Client: How does a nanobody grip a site that mixes charged side chains, greasy patches and exposed loop backbone? My target is a response regulator from Caulobacterales, possibly just one domain of it.

Target sequence: MTAAAPLDVLIVEDEVLLAFELGFLVRESGCREVGHAMTSEEAVELARSLTPDLALVDVHLRDGPTGVEVARRIAQDCGAVVLFMTANVKRLPADFAGACGVIGKPYSEHAVKMALIFLQACLRDGQAPGPPPLGLTLSPAFQDRWGGMAQAG

Starting nanobody: QVQLVESGGGMVQPGGSLRLSCAASGFNVFFINMHWVRRAPGKGPEWVSTIIRFSDNTYYADSVKGRFTISRDNAKNTLYLQMNSLKPEDTALYYCAKSYKLVIGNVGGIDYWGQGTQVTVSS

Consultant: It needs matching chemistry for each. At the start, the binder's CDR1 loop lies against target Gly126, Phe142 and Arg145, CDR2 covers target Gly79, Val81 and Leu123, and CDR3 reaches the target's acidic Asp8 and Asp53. Numbering runs sequentially along each chain, without an antibody scheme. Every structure and outcome here is computed rather than measured.

Client: With the starting design as the current lead, what do the binder mutations Asn28Phe + Ile52Ala do?

Consultant: Predicted binding is reduced. Asn28 makes a backbone hydrogen bond with target Gly126 and touches target Met149, while Ile52 rests on target Gly79. The variant has no reliable placement, so its contacts cannot explain the loss.

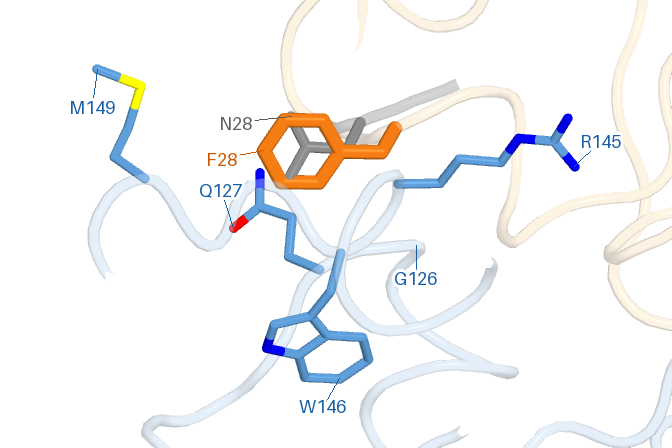
Asn28Phe near target Gly126, Arg145 and Met149, with the old side chain gray, the new one orange and target residues blue. The close-ups each come from a single predicted structure, whose polar contacts are dashed; only those that persist from model to model count as bonds in the text.

Client: What about Asn28Arg + Arg53Phe?

Consultant: That variant ranks far lower. Binder Arg53 lies against target Val81 and Leu123 and hydrogen-bonds to the backbone of target Asp53. A phenylalanine side chain cannot make that bond, and Arg28 might repel target Arg145. Both are inferences, since the new geometry is uncertain.

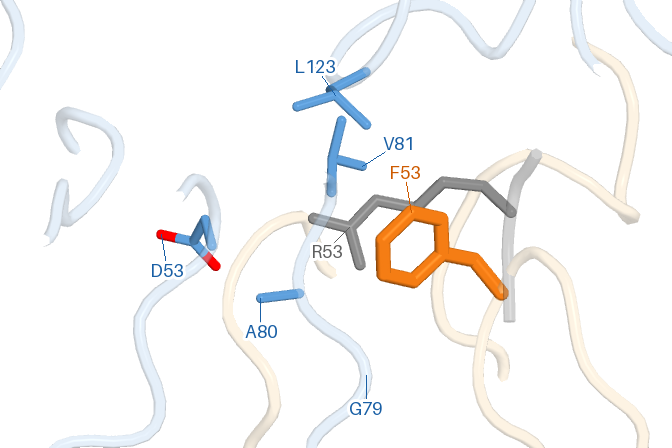
Arg53Phe beside target Asp53, Val81 and Leu123.

Client: How does Gly26Ser + Asn28Val + Tyr59Lys fare?

Consultant: It is predicted to impair binding. The original residues hydrogen-bond to target Gln127, Gly126 and Gln76, respectively. The first two use their own backbones, so new side chains could interfere by reshaping the loop, but no dependable complex emerges to show this.

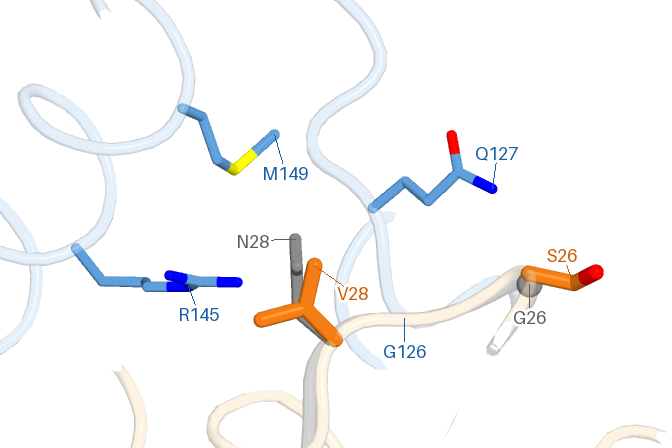
Asn28Val and Gly26Ser, laid onto the earlier pose, near target Gly126, Gln127 and Met149.

Client: And Asn28Leu + Ile52Val?

Consultant: Predicted binding is essentially unchanged, so the starting design remains the current lead. Leu28 keeps the backbone bond to target Gly126 and the contact with target Met149, and Val52 still reaches target Gly79. Binder Arg53 loses its hydrogen bond. Asparagine's amide appears dispensable at 28, as one might expect where the backbone does the bonding.

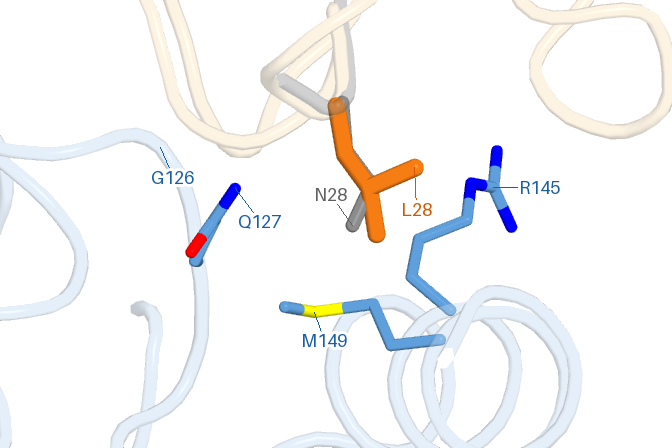
Asn28Leu beside target Gly126 and Met149.

Client: What happens with Ile32Tyr + Leu102Asp?

Consultant: The modelled interaction gets weaker. Ile32 sits on target Gly126, while Leu102 touches target Gly79 and bonds through its backbone to target Asp53. Aspartate there would bring like charges together, and tyrosine might crowd position 32, though the variant's position is too uncertain to confirm either.

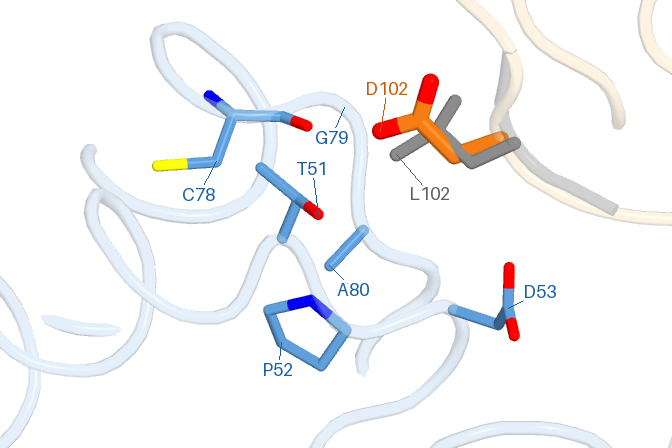
Leu102Asp, superimposed on the earlier pose, near target Thr51, Asp53 and Gly79.

Client: Where does Arg53Lys + Tyr100Ile rank?

Consultant: Far lower. Tyr100 spreads across target Ala4, Ala5, Leu7 and Arg124, a surface isoleucine may be too small to cover. Lysine keeps the charge at binder position 53 but lacks arginine's flat, hydrogen-bonding tip. With no trustworthy arrangement to inspect, either could be responsible.

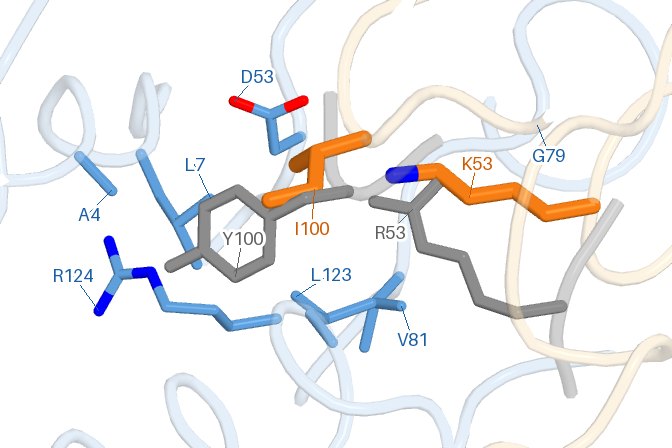
Tyr100Ile and Arg53Lys among target Leu7, Asp53, Val81, Leu123 and Arg124.

Client: What does Asn28Phe + Asn57Leu do?

Consultant: Predicted binding is improved, and this becomes the current lead. Phe28 retains the contacts with target Gly126 and Met149 and adds packing on target Gln127. Leu57 trades a hydrogen bond to the backbone of target Ala75 for contact with target Cys78. Binder Arg53 also switches its hydrogen bond from the backbone of target Asp53 to that of Leu123. Extra nonpolar burial plausibly helps, but neither mutation can take sole credit.

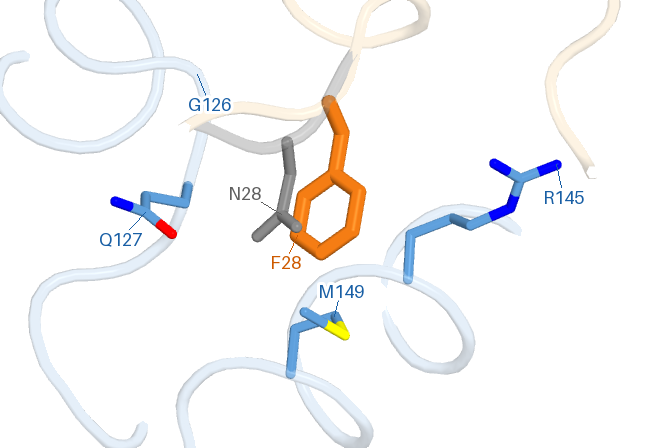
Asn28Phe beside target Gly126, Gln127 and Met149.

Client: From there, what about Phe31Met + Ile52Leu + Tyr100Gln?

Consultant: The modelled interaction gets much weaker. Phe31 nestles among target Gly126, Phe142, Arg145 and Trp146, Ile52 meets target Gly79, and Tyr100 now also hydrogen-bonds to the backbone of target Ala5. Swapping rings for flexible chains may loosen both patches, but the variant cannot be placed with confidence.

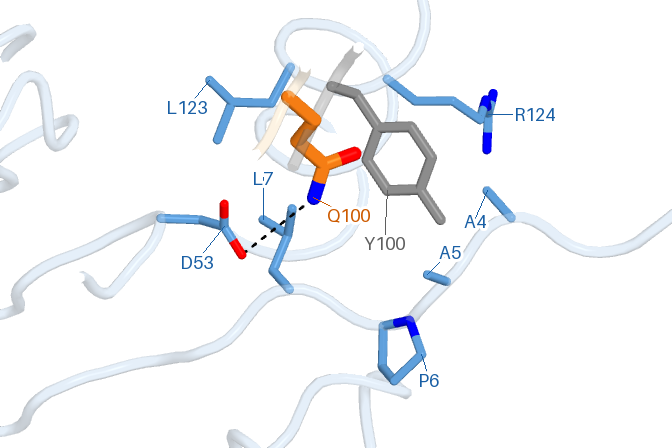
Tyr100Gln near target Ala4, Ala5, Leu7 and Arg124.

Client: And Phe30Ile + Leu57Phe + Tyr100Phe?

Consultant: Together they are predicted to be harmless, though they are not carried forward. The binder shifts: position 30 moves from target Arg145 to Ala141, and position 57 from target Cys78 to Arg72, Ala75, Gln76 and Gly98. Phe100 loses the hydrogen bond but lies against target Leu7, Asp53 and Leu123. The ring may matter more than the hydroxyl, although the shift clouds that comparison.

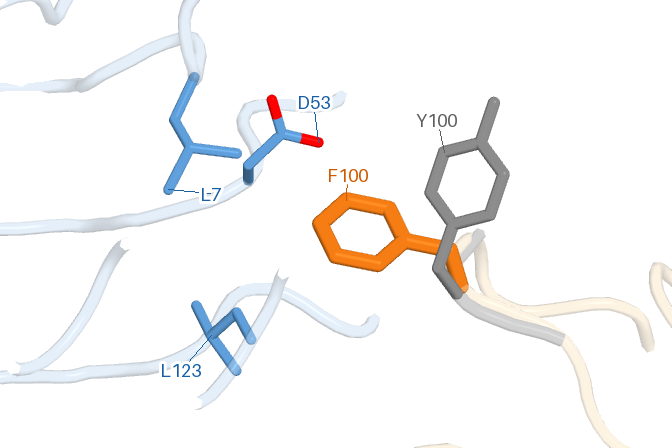
Tyr100Phe, with the old binder laid onto the new pose, near target Leu7, Asp53 and Leu123.

Client: How about Phe31Arg + Phe54Pro + Leu102Phe?

Consultant: Predicted binding is sharply reduced. In the current lead, Phe54 covers target Val81, Leu123 and Phe142, and Leu102 meets target Thr51 and Asp53. Arg31 would put positive charge beside target Arg145, proline could distort CDR2, and Phe102 adds bulk. These remain possibilities, as no convincing complex forms in the model.

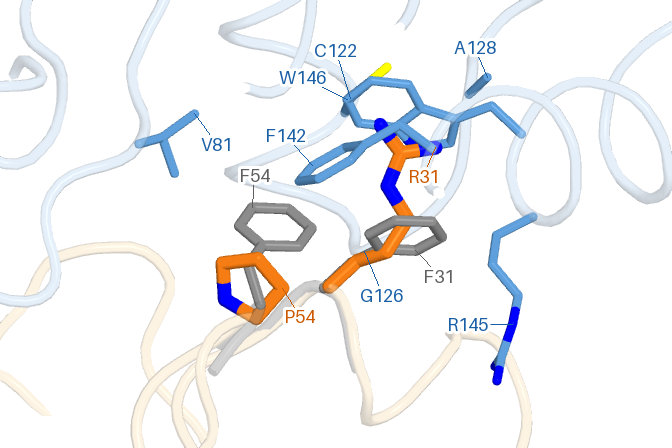
Phe31Arg and Phe54Pro, overlaid on the earlier pose, near target Val81, Phe142, Arg145 and Trp146.

Client: What comes of Gly26Asn + Leu57Asp?

Consultant: The pair is predicted to be very harmful. Gly26 bonds through its backbone to target Gln127, and Leu57 rests on target Cys78. The new contacts are unresolved, but aspartate would be costly to bury and could repel the neighbouring target Asp77.

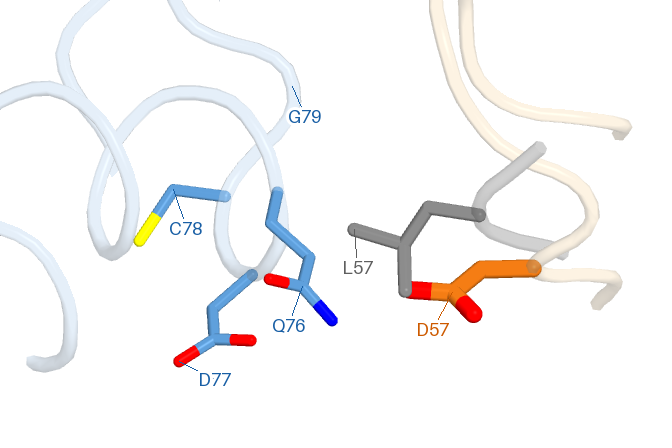
Leu57Asp beside target Gln76, Asp77 and Cys78.

Client: And Asn33His + Phe54Ala + Asp56Glu?

Consultant: The modelled interaction gets stronger, making this the current lead. Ala54 gives up the ring's packing and only grazes target Ala75 and Phe142, while positions 33 and 56 have no persistent target contact before or after. Binder Arg53 gains a salt bridge with target Asp53, Phe28 moves from target Met149 to Arg145 and Ala152, and binder Leu102 loses its backbone bond. A smaller residue at 54 may let the loops settle differently, but the other mutations could contribute indirectly.

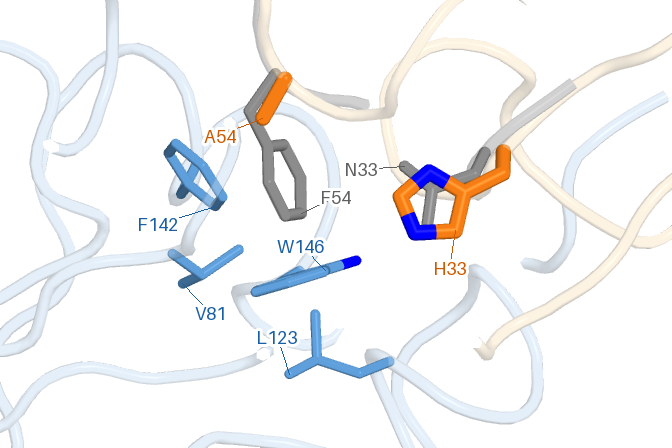
Phe54Ala and Asn33His with target Val81, Leu123 and Phe142.

Client: What is the effect of Phe31Leu + Ile110Leu?

Consultant: It is predicted to improve binding, and both mutations join the current lead. Leu31 touches the same target residues as the ring it replaces: Gly126, Phe142, Arg145 and Trp146. Position 110 makes no lasting contact either way. Binder Ala54 settles onto target Phe142, and binder Arg53 loses its salt bridge. Leucine may fit more comfortably at 31, but the contacts do not clearly explain the gain.

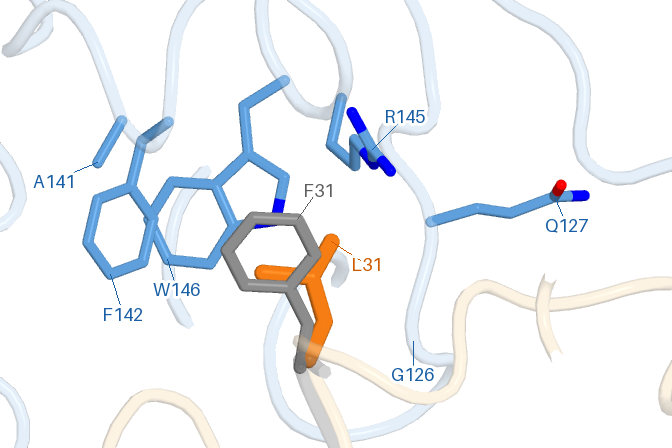
Phe31Leu among target Gly126, Phe142, Arg145 and Trp146.

Client: How does Leu57Val + Asp111Tyr compare?

Consultant: It ranks lower. Leu57 spans target Gln76, Asp77 and Cys78, whereas the shorter valine reaches only Asp77. Position 111 goes from no regular contact to brushing target Thr2. Lost coverage at 57 is a reasonable explanation, though it is not isolated.

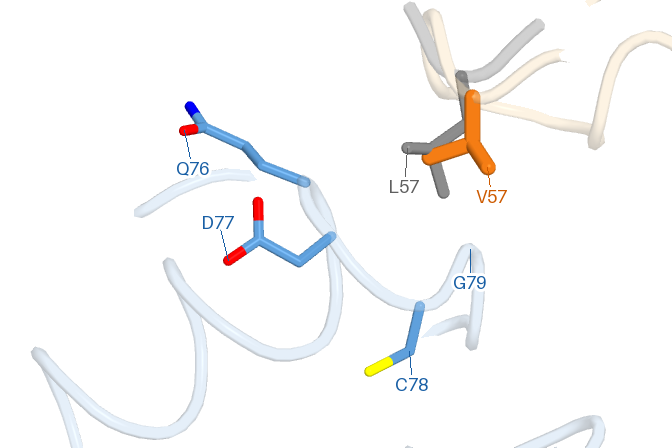
Leu57Val beside target Gln76, Asp77 and Cys78.

Client: What about Phe28Asn + Leu57Asn, which restores both starting residues?

Consultant: Predicted binding is reduced. Asn28 keeps the backbone bond with target Gly126 but exchanges the ring's contacts with target Gln127, Arg145, Gln151 and Ala152 for Met149. Asn57 merely skims target Gln76 and Asp77. The hydrophobic pair is thus favored in this background too, probably because it covers more surface.

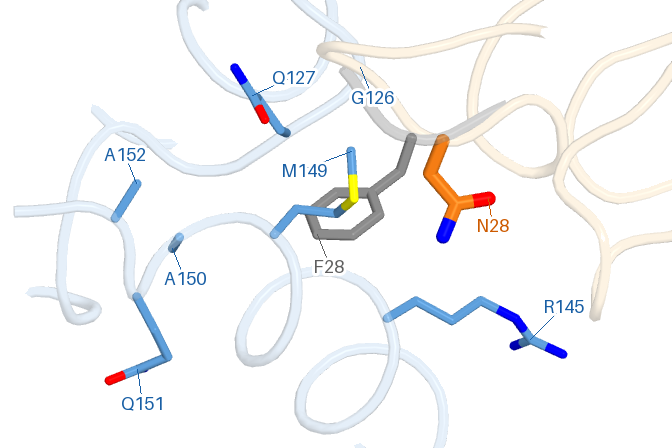
Phe28Asn near target Gly126, Gln127, Arg145, Met149 and Ala152.

Client: And Phe28Asp + Lys101Leu?

Consultant: That is predicted to impair binding severely. Lys101 forms salt bridges with target Asp8 and Asp53 and a hydrogen bond to the backbone of target Pro6; leucine leaves only glancing contacts. Asp28 keeps its backbone bond and gains a salt bridge with target Arg145, but sheds most of the ring's packing. Removing lysine from the acidic patch is probably costly, although position 28 may share the blame.

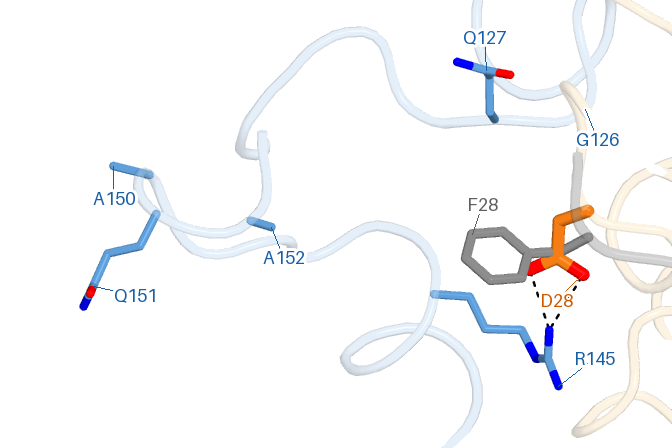
Phe28Asp near target Gly126, Gln127 and Arg145.

Client: What happens with Ile32Leu + Ile52Ala + Ile104Val?

Consultant: Predicted binding is about the same, and the current lead stays. Leu32 turns faint contacts into packing on target Asp125 and Gly126, Ala52 nearly lets go of target Gly79, and position 104 still has no consistent partner. Gain and loss may cancel. Phe28 and Ala52 are tolerated together here, so their earlier poor showing seems to depend on the surrounding sequence.

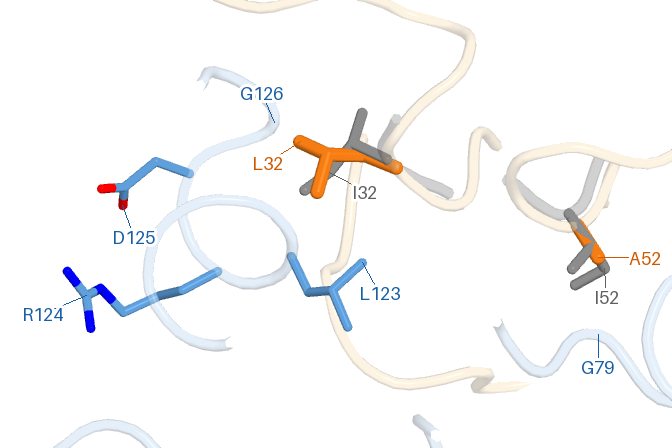
Ile32Leu and Ile52Ala with target Gly79, Asp125 and Gly126.

Client: How does Gly26His + Leu31Tyr + Asp111His fare?

Consultant: It ranks far lower. Tyr31 keeps leucine's neighbours and adds a hydrogen bond to the backbone of target Ala141. Position 26 touches the target only lightly before and after, and 111 stays unengaged. The contacts do not explain the drop; crowding at 31 or loop strain from replacing glycine are possibilities.

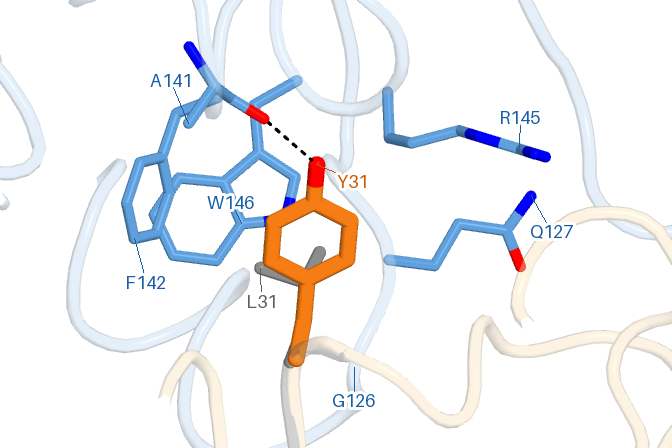
Leu31Tyr among target Ala141, Phe142, Arg145 and Trp146.

Client: Which design comes out best overall?

Consultant: The one carrying Asn28Phe + Phe31Leu + Asn33His + Phe54Ala + Asp56Glu + Asn57Leu + Ile110Leu. Its predicted binding is far better than at the start, with moderate confidence in the modelled interface.

Final sequence: QVQLVESGGGMVQPGGSLRLSCAASGFFVFLIHMHWVRRAPGKGPEWVSTIIRASELTYYADSVKGRFTISRDNAKNTLYLQMNSLKPEDTALYYCAKSYKLVIGNVGGLDYWGQGTQVTVSS

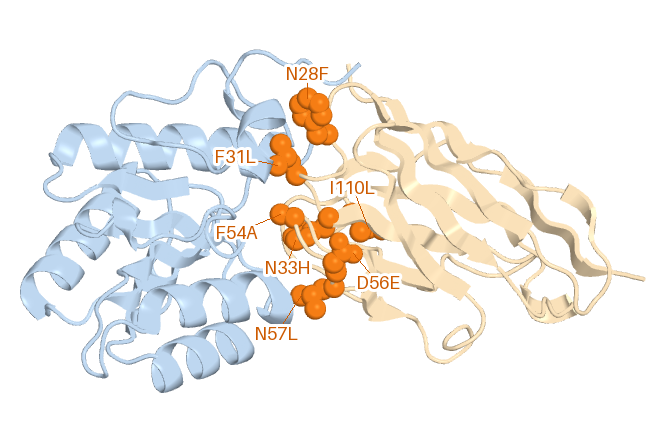
The whole final complex, with the target pale blue, the binder pale orange and side chains that differ from the start as orange spheres.

Client: So what does this target want from a binder?

Consultant: The predictions favor hydrophobic coverage around a few polar anchors, though every mutation comes in a group, so individual preferences are inferred. In CDR1, they favor Phe28, with its backbone bonded to target Gly126, and Leu31 against target Phe142, Arg145 and Trp146. In CDR2, they favor Arg53 on target Val81 and Leu123, a small Ala54, and a nonpolar residue at 57 long enough to span target Gln76 to Cys78. In CDR3, they favor an aromatic ring at 100 beside target Leu7, Lys101 pairing with target Asp8 and Asp53, and Leu102 on target Thr51.

They disfavor the variants that put aspartate at binder positions 28, 57 or 102, put arginine or tyrosine at 31, remove the ring at 100, or replace Gly26, Arg53 or Lys101. A new hydrogen bond or salt bridge does not guarantee better predicted binding, so judge it alongside the packing and anchors that the variant gives up.